# Varying a minibinder against a ThiF family protein

The target was a ThiF family protein from Bacteroidales: MNNQVNVMIAGADMGGLIASCALHYDFQNRLLQEDRFRISRLEKDTLTMEDVGQCDLSGVEYVVNATLHDTEASFAFDEKCKKQGIPVIHAVNFGKAAFLAVEKPKGYPFSEVKKRNSDEGSIEKHEEDSIEKNEDRIALDSWNADIFQRKLGKYISQYGMFWQKPVPWIDEAIKNYSEKSFPQLSIGAYIAAGYCVNILCRLAEGKEVKYFPKFYLSPLLEEV

The starting binder was an 88-residue miniprotein: SEEYNEELLKELLKQQRKLLKLMEQGELDNEAIDEAFEEMKQYIENPDLMENLEELEEILKSGDYDEDDVFAILFRFFWRNMDYLMVN

Folding the sequences together gives this model.
């Protein structure tokens, strides 16, 4: 196959594994066909708004966002890509499993994962930070990698509920969620790399992929 | 704790899957949408959820979407309104 694609991969740790997997795929195929991937990198796991502003997407056809999603800049990066018509493949490490989703520029946005699920919000408390200073600039976030991971886990759980296909290990992990419920293990990162390169190959060949709100979730081998 | 209002949840999911099936069969029309939404409304007491459900109904009746988008439209409603589906 000779459908070459220009891909930018954001992220340093898991993003580096994804890039290595893609380059290895091309090394194995060079005797049979031309290289599949032209890869550029944004080698940071935690993005800032300056990183987003300085990023050059010229010629890029697909973006892999393998950052931690621990700041608003990671979502702003997605929006920059989508405004230029570039689909974003999201890769998220769930420890011994991996989540991947393909976000169309004008489709259902991945940022919906941030929507407030206020099962504790009404009790919270809310105003926590808005206070005060709001200094605004403070990204109020309460947003961080653990919150992102918990929200995405709840999303996966509710998706399974919608289809009557529960994901018990996710359901159990979010029932008693802690900051280590989804540790960032290299196992999940390598699984994400394999899935991501396979998805990119399918896109390059014009084959069907699932688009967000649908997604790919690898199975846990230890559930048997 | 995450206790769901089982009766509301069951009816919502039932009707949303019915709408998806009708769309796949080329039989999704305003009359089918009206019927499904009237069934769901019987289980809703929260006025904010009712308003959101009526907004969903208007989106589906508009026809201004690709057929492949119907699932995304329905799931967005489900995801965003999940707190209203819980028992307080």
């Amino acid at each position: 196959m000779n459908n070459q694609v220009n891909v930018m991969i954001a992220g340093a740790d898991m993003g580096g594994l994804i890039a290595s997997c893609a380059l290895h795929y091309d090394f194995q195929n060079r005797l049979l066909q031309e290289d599949r991937f032209r890869i550029s990198r944004l080698e940071k796991d935690t993005l800032t708004m300056e990183d987003v502003g300085q990023c050059d997407l010229s010629g890029v056809e697909y973006v892999v966002n393998a950052t931690l999603h621990d700041t608003e800049a990671s979502f702003a990066f997605d929006e920059k890509c989508k405004k230029q018509g570039i689909p974003v493949i999201h890769a998220v490490n769930f420890g011994k499993a991996a989540f991947l989703a393909v976000e169309k520029p004008k489709g259902y946005p991945f940022s919906e994962v941030k929507k407030r699920n206020s099962d504790e919000g009404s009790i919270e408390k809310h105003e926590e930070d808005s206070i005060e200073k709001n200094e605004d600039r403070i990204a109020l976030d309460s947003w961080n990698a653990d919150i992102f991971q918990r929200k995405l886990g709840k999303y996966i759980s509710q998706y399974g509920m919608f289809w009557q296909k529960p994901v018990p290990w996710i359901d159990e992990a979010i029932k008693n969620y802690s900051e280590k419920s989804f540790p960032q293990l290299s196992i999940g990162a390598y699984i994400a790399a394999g899935y991501c390169v396979n998805i990119l190959c399918r896109l390059a060949e014009g084959k069907e992929v699932k688009y967000f709100p649908k997604f790919y979730l690898s199975p846990l081998l230890e559930e048997v | 704790s995450e206790e769901y209002n089982e009766e509301l949840l069951k009816e919502l999911l039932k009707q949303q899957r019915k709408l998806l099936k009708l769309m796949e069969q080329g039989e999704l029309d305003n009359e089918a949408i009206d019927e499904a939404f009237e069934e769901m409304k019987q289980y809703i007491e929260n006025p904010d959820l009712m308003e959101n459900l009526e907004e969903l109904e208007e989106i589906l009746k508009s026809g201004d979407y690709d057929e492949d988008d119907v699932f995304a439209i329905l799931f967005r409603f489900f995801w965003r309104n999940m707190d209203y589906l819980m028992v307080n």

The site centred on a helical stretch of the target bearing Y155, Q158, Y159, M161, F162 and W163. Nearby lay Y108, P213 and the charged residues E112, K115, R116 and K154. The binder approached mainly with its first and fourth helices. Below, residues numbered above 100 belong to the target and all others to the binder.

All structures and binding outcomes here are predictions, with no laboratory measurement behind them. Each variant was compared with the parent sequence, meaning the best design up to that point.

## Variant 1: A72Y and M82L

Both changes fell in helix 4, where A72 rested against target Y108 and P213, and M82 against Q158. The pair was predicted to be strongly deleterious, and no reliable complex emerged. Tyrosine may have been too large for the space around alanine, although M82L could also have contributed.

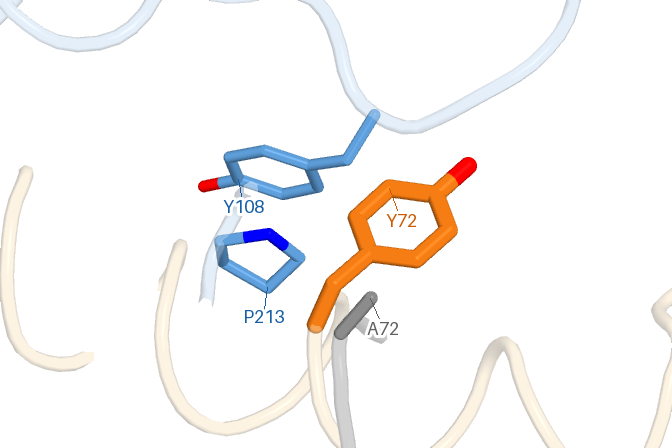
A72Y is shown beside target Y108 and P213, with the old side chain gray, the new one orange and target residues blue. In every panel, a dashed line is a polar contact in that particular model; the text counts only contacts that most of the models share.

## Variant 2: E2I and D83F

E2, in the binder's opening loop, formed a salt bridge with target K154, while D83 in helix 4 hydrogen-bonded to S118. The predicted effect was strongly negative, leaving the binder's placement uncertain. Neither hydrophobic replacement could make those polar interactions, which may explain the loss.

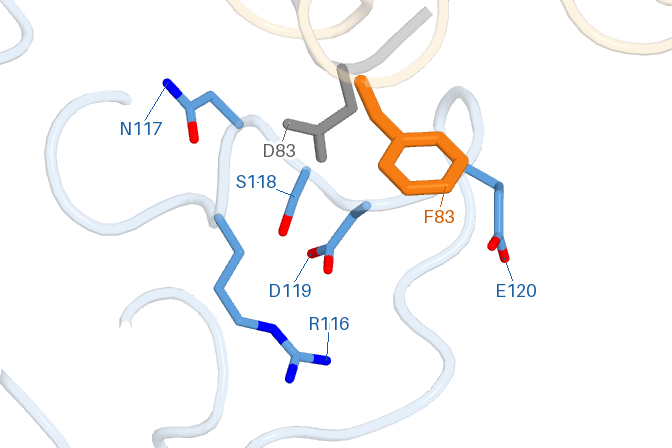
D83F is shown with target residues R116 through E120.

## Variant 3: R76K, F78L and M82F

In helix 4, R76 touched target Y108 and paired with E112, F78 lay against Q158, M161 and F162, and M82 met Q158. This variant was expected to be a weaker binder.

K76 kept Y108 but lost the salt bridge, and L78 reached only F162. F82 added R116, while in helix 1 Q16 and R17 lost their contacts. The smaller leucine plausibly covered the surface less well, but its effect was not isolated.

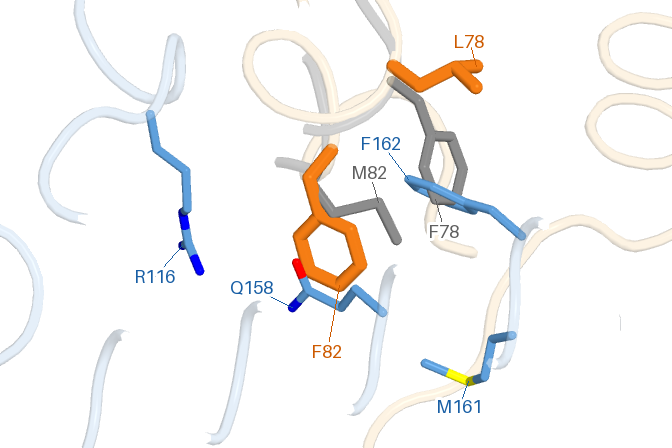
M82F and F78L are shown with target R116, Q158, M161 and F162.

## Variant 4: Q16S, M82R and D83S

Q16 in helix 1 touched target F162, M82 touched Q158, and D83 bonded to S118. Together the changes were predicted to be neutral, and the parent sequence stood.

S16 still met F162, and S83 shifted to N117. R82 gained a salt bridge with E132 and hydrogen bonds to N117 and the K115 backbone, but approached the like-charged K151. F78 also lost Q158, so gains and losses may have cancelled.

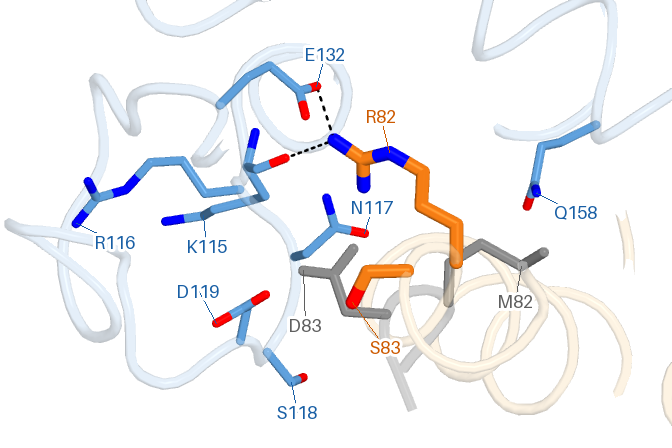
M82R and D83S are shown with target K115 through D119, E132 and Q158.

## Variant 5: Q16M, L20N and F71L

In helix 1, Q16 contacted target F162 and L20 contacted W163. F71 in helix 4 spanned Y159, F162, W163, P213 and K214. Predicted binding was essentially unchanged, and none of the changes was kept.

M16 and N20 retained their partners, whereas L71 held only W163. R17 gained a hydrogen bond to the M161 backbone. Either the broad reach of F71 was dispensable or the other changes compensated.

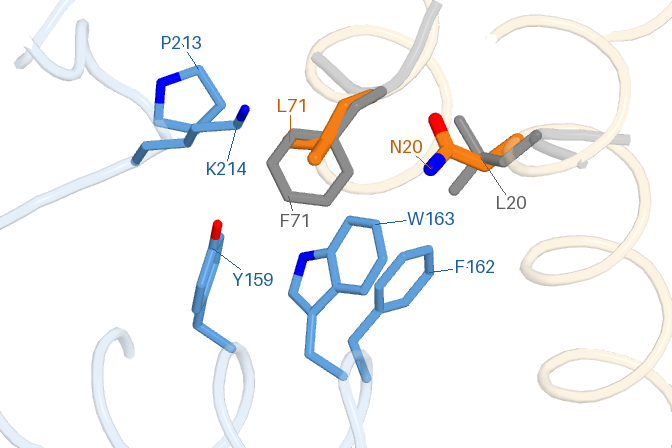
F71L and L20N are shown with target Y159, F162, W163, P213 and K214.

## Variant 6: F75W and R76Y

F75 sat in helix 4 among target Y155, Q158, Y159 and F162, next to the R76 salt bridge with E112. The combination was predicted to be deleterious.

W75 added P213 and a hydrogen bond to Y155, while Y76 touched Y108 and hydrogen-bonded to E112. However, the charge pair was gone and F71 lost F162. The bulkier rings may have cost more than their new contacts returned.

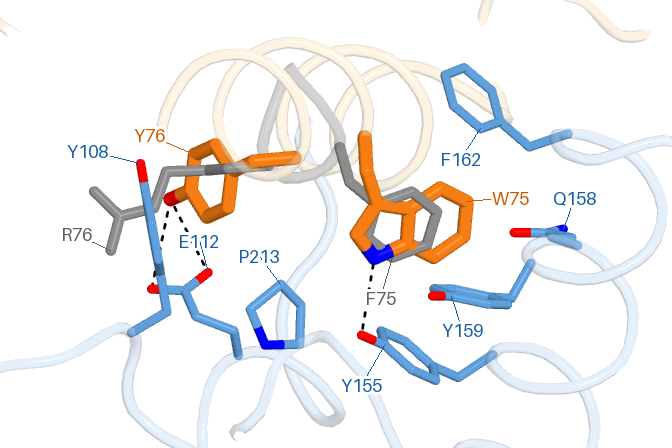
F75W and R76Y are shown with target Y108, E112, Y155, Q158, Y159, F162 and P213.

## Variant 7: Q16M, F75Y and R76K

Q16 bordered target F162, F75 lay among Y155, Q158, Y159 and F162, and R76 met Y108 and E112. The predicted effect was positive, and this variant became the parent sequence.

Y75 kept the ring's contacts and added hydrogen bonds to the backbone of Y155 and Y159. M16 offered F162 a nonpolar neighbour. K76 touched Y108 and E112 without a salt bridge, and D83 lost S118. Either the hydroxyl or the methionine might have helped.

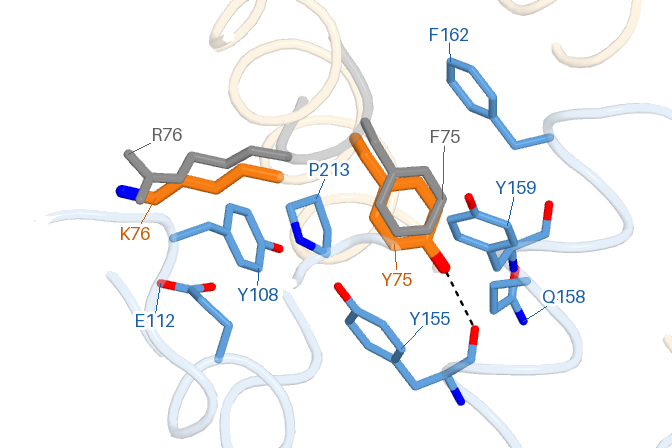
F75Y and R76K are shown with target Y108, E112, Y155, Q158, Y159, F162 and P213.

## Variant 8: M16I, A72N and K76D

M16 leaned on target F162, A72 on Y108 and P213, and K76 on Y108 and E112. A much weaker binder was expected, and no dependable binding arrangement was found. Aspartate would have brought a negative charge near E112, and asparagine would have enlarged position 72. Either could have disturbed the fit.

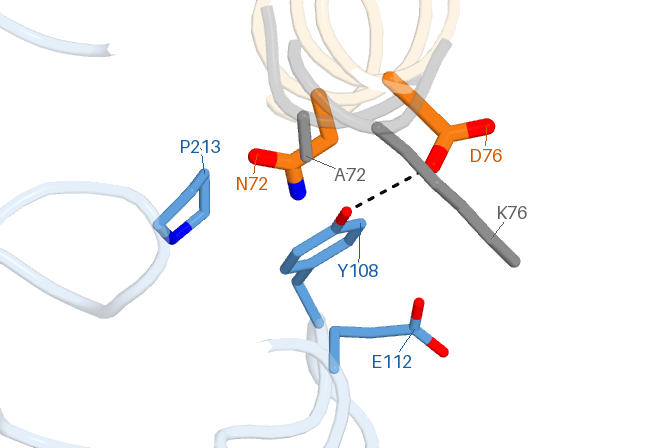
K76D and A72N are shown with target Y108, E112 and P213.

## Variant 9: L9V, R17S and Y75F

In helix 1, L9 touched target M161, while R17 contacted Q164 and hydrogen-bonded to the F162 backbone. Y75 bonded to the backbone of Y155 and Y159. These changes were predicted to be strongly deleterious.

V9 only grazed M161, and S17 had no lasting contact. F75 stayed among the same neighbours without the hydrogen bonds. The shortened side chains probably loosened the grip of helix 1, though all three changes removed interactions.

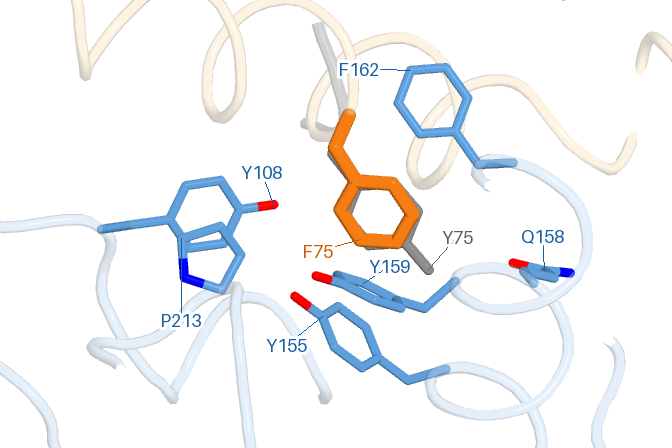
Y75F is shown with target Y108, Y155, Q158, Y159, F162 and P213.

## Variant 10: L20I and Y75F

L20 lay against target F162 and W163, and Y75 made its backbone hydrogen bonds. This pair was predicted to be beneficial, and both changes entered the parent sequence.

I20 and F75 kept the same nonpolar contacts. Elsewhere L13 gained M161, R17 gained W163, and D83 recovered its bond to S118. Isoleucine may have seated helix 1 better. The tyrosine hydroxyl was evidently dispensable here, which points to L9V or R17S as the trouble in variant 9.

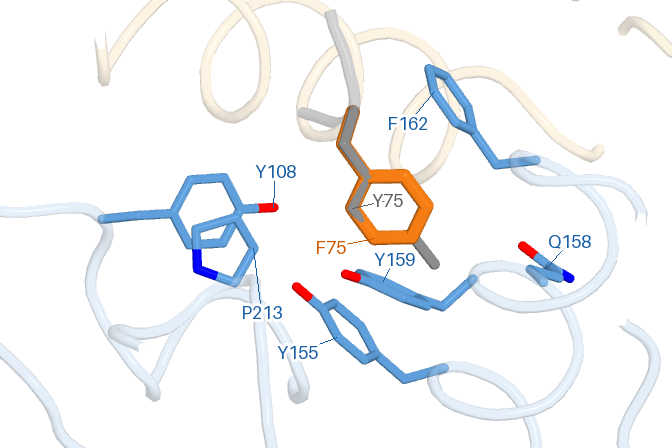
Y75F is shown among target Y108, Y155, Q158, Y159, F162 and P213.

## Variant 11: R17L and R80Y

R17 touched target W163 and Q164 and bonded to the F162 backbone. R80 in helix 4 paired with E112, sat near the like-charged K115 and shared a backbone hydrogen bond with N117. The predicted effect was neutral, so the parent sequence remained.

L17 settled against F162 and W163, and Y80 merely brushed N117 and E120. Nonpolar contact and relief of repulsion may have offset the lost polar interactions.

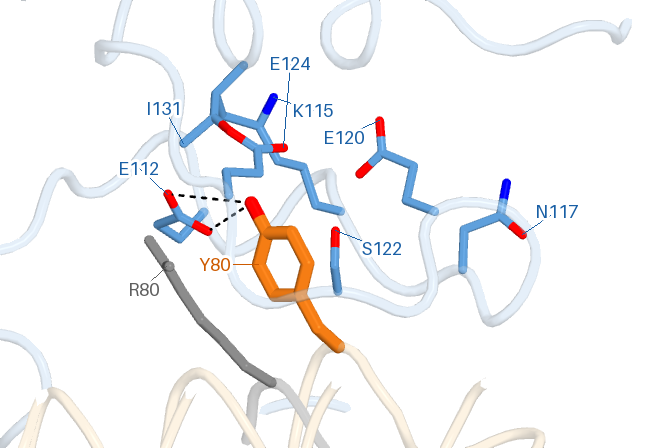
R80Y is shown with target E112, K115, N117, E120, S122, E124 and I131.

## Variant 12: A72F and F78A

A72 faced target Y108 and P213, while F78 covered Q158, M161 and F162. The predicted effect was strongly negative, with no trustworthy model of the complex. Crowding at position 72 and a gap at position 78 were both plausible causes, consistent with the earlier variants at each.

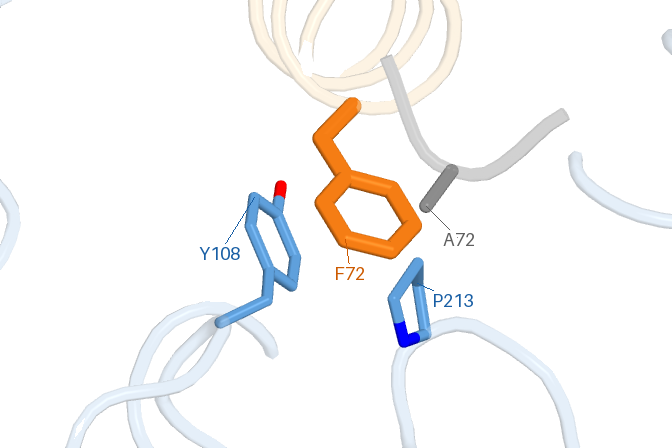
A72F is shown with target Y108 and P213.

## Variant 13: L13F and R80W

L13 in helix 1 contacted target M161 and F162, and R80 paired with E112. This variant was expected to be a far weaker binder.

F13 kept both partners, and W80 hydrogen-bonded to E112 in place of the salt bridge. L9 lost M161, W79 lost a bond to the K115 backbone, and D83 lost a salt bridge with R116. The larger rings may have displaced their neighbours.

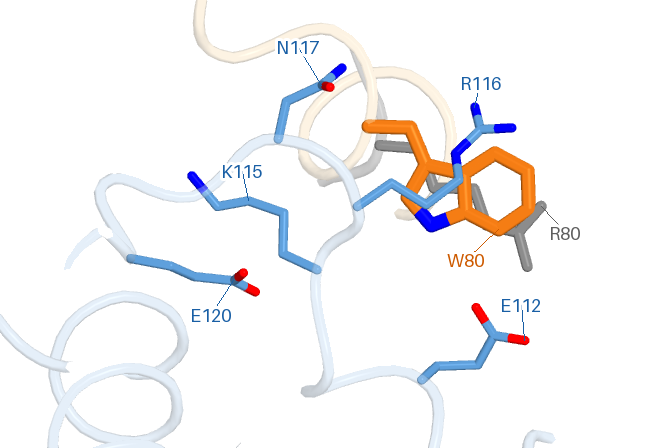
R80W is shown with target E112, K115, R116, N117 and E120.

## Variant 14: M23A, E55K and K76R

M23 in helix 1 and E55 in helix 3 had no persistent target contact. K76 touched Y108 and, in this parent sequence, formed a salt bridge with E112. The changes were predicted to be beneficial and were all carried forward.

R76 made the same interactions as lysine, A23 and K55 stayed off the interface, and W79 lost its bond to the K115 backbone. The contacts did not explain the gain.

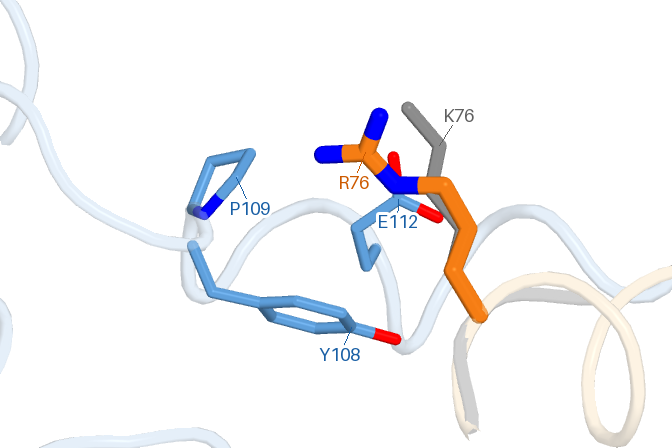
K76R is shown with target Y108, P109 and E112.

## Variant 15: R76E and W79F

R76 paired with target E112. W79, also in helix 4, hydrogen-bonded to the E112 backbone and lay among V113, R116, K154, Y155 and Q158. The pair was predicted to be strongly deleterious.

E76 bonded to Y108 and paired with R116, but faced the like charge of E112. F79, lacking the indole NH, lost the backbone bond and touched only K115, R116 and Q158. L9 and L13 lost M161, and F78 lost Q158. Repulsion and a smaller ring may both have unsettled the interface.

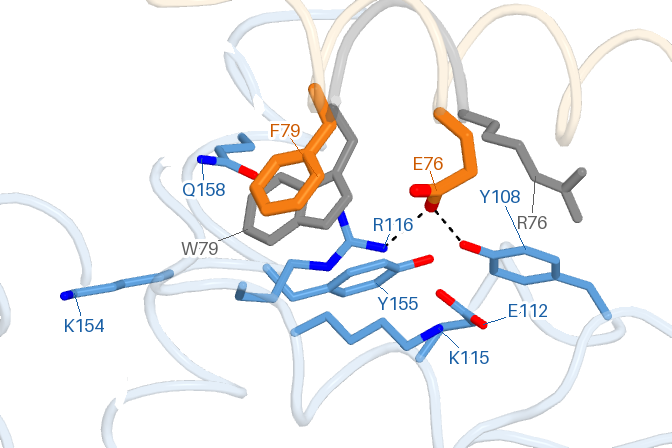
W79F and R76E are shown with target Y108, E112, K115, R116, K154, Y155 and Q158.

## Variant 16: L9F, R80E and D83N

L9 met target M161, R80 paired with E112 near K115, and D83 bonded to S118. The predicted effect was sharply negative, and the binder could not be placed reliably. Another acid near E112 was a possible cause, as was the extra bulk at position 9.

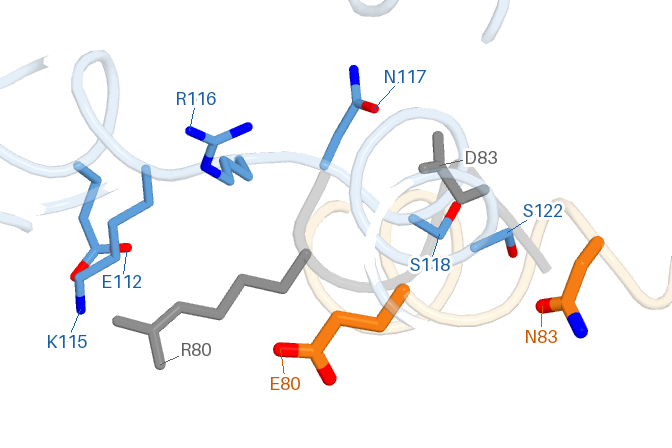
R80E and D83N are shown with target E112, K115, R116, N117, S118 and S122.

## Variant 17: E3V and D48Q

Neither E3 in the opening loop nor D48 in helix 3 made steady contact with the target. This variant was expected to be a stronger binder and became the parent sequence.

V3 and Q48 also stayed clear of the target, so contacts offered no explanation. Removing two negative charges may have acted indirectly, through the binder's fold or overall charge.

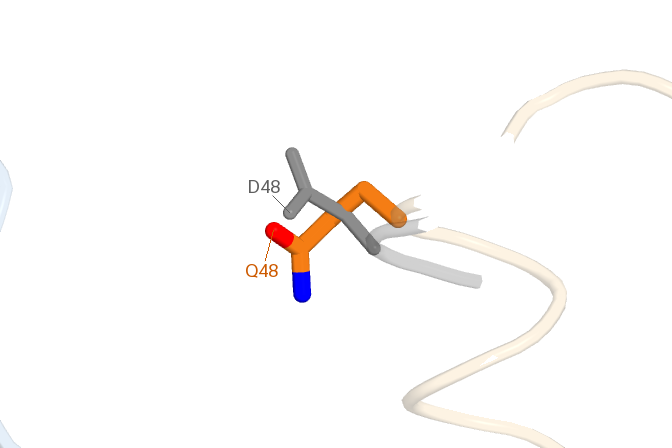
D48Q is shown, with no target residue near enough to be drawn.

## Variant 18: L13R, I20F and F75E

L13 contacted target M161 and F162, I20 contacted F162 and W163, and F75 sat among Y155, Q158, Y159 and F162. The changes were predicted to be strongly deleterious.

R13 touched F162 and bonded to the M161 backbone, while F20 lost steady contact. E75 hydrogen-bonded to Y155, Q158 and W163 but lost F162, as did F71. The new hydrogen bonds probably could not repay the cost of placing charges on a largely nonpolar surface.

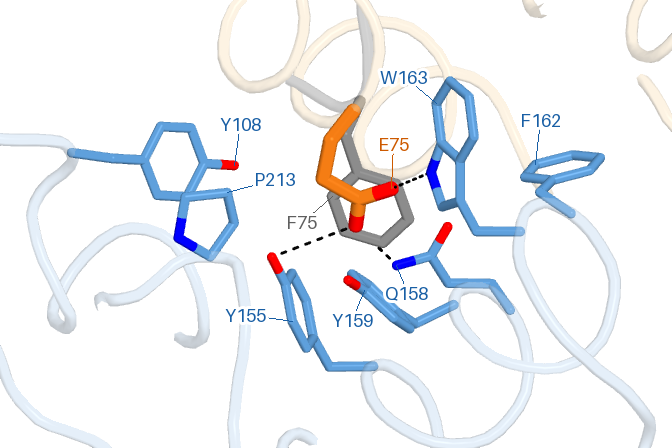
F75E is shown with target Y108, Y155, Q158, Y159, F162, W163 and P213.

## The final design: E3V, Q16M, L20I, M23A, D48Q and E55K

Variant 17 was the best design overall: SEVYNEELLKELLKQMRKLIKLAEQGELDNEAIDEAFEEMKQYIENPQLMENLEKLEEILKSGDYDEDDVFAILFRFFWRNMDYLMVN

It was expected to be a much stronger binder than the starting design, and its interface was modelled with confidence. Positions 75 and 76 had returned to their original residues, and of the retained changes only Q16M and L20I touched the target.

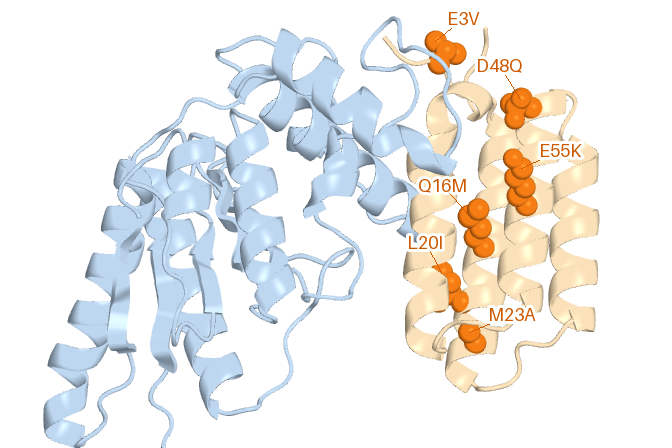
The final complex is shown with the target pale blue, the binder pale orange and the side chains that differ from the start as orange spheres.

## What the target wants from a binder

Because changes came in groups, preferences at single positions remain inferences. The predictions favor an aromatic face on binder helix 4, with phenylalanine or tyrosine at 75, phenylalanine at 78 and tryptophan at 79, covering the target from K154 to F162. F71 extends this face, although leucine was tolerated in one combination. Position 72 appears to need a small residue beside target Y108 and P213, and position 76 is best served by arginine or lysine near E112.

On helix 1, the predictions favor leucine at 9 and 13, methionine at 16 and isoleucine at 20, against target M161, F162 and W163. Position 17 accepted arginine or leucine, both long enough to reach that patch.

The changes to avoid are those that accompanied predicted losses: enlarging 72, shrinking 78 or 79, placing aromatic rings at 9, 13 or 20, introducing charges at 13 or 75, and putting acids at 76 or 80 beside target E112.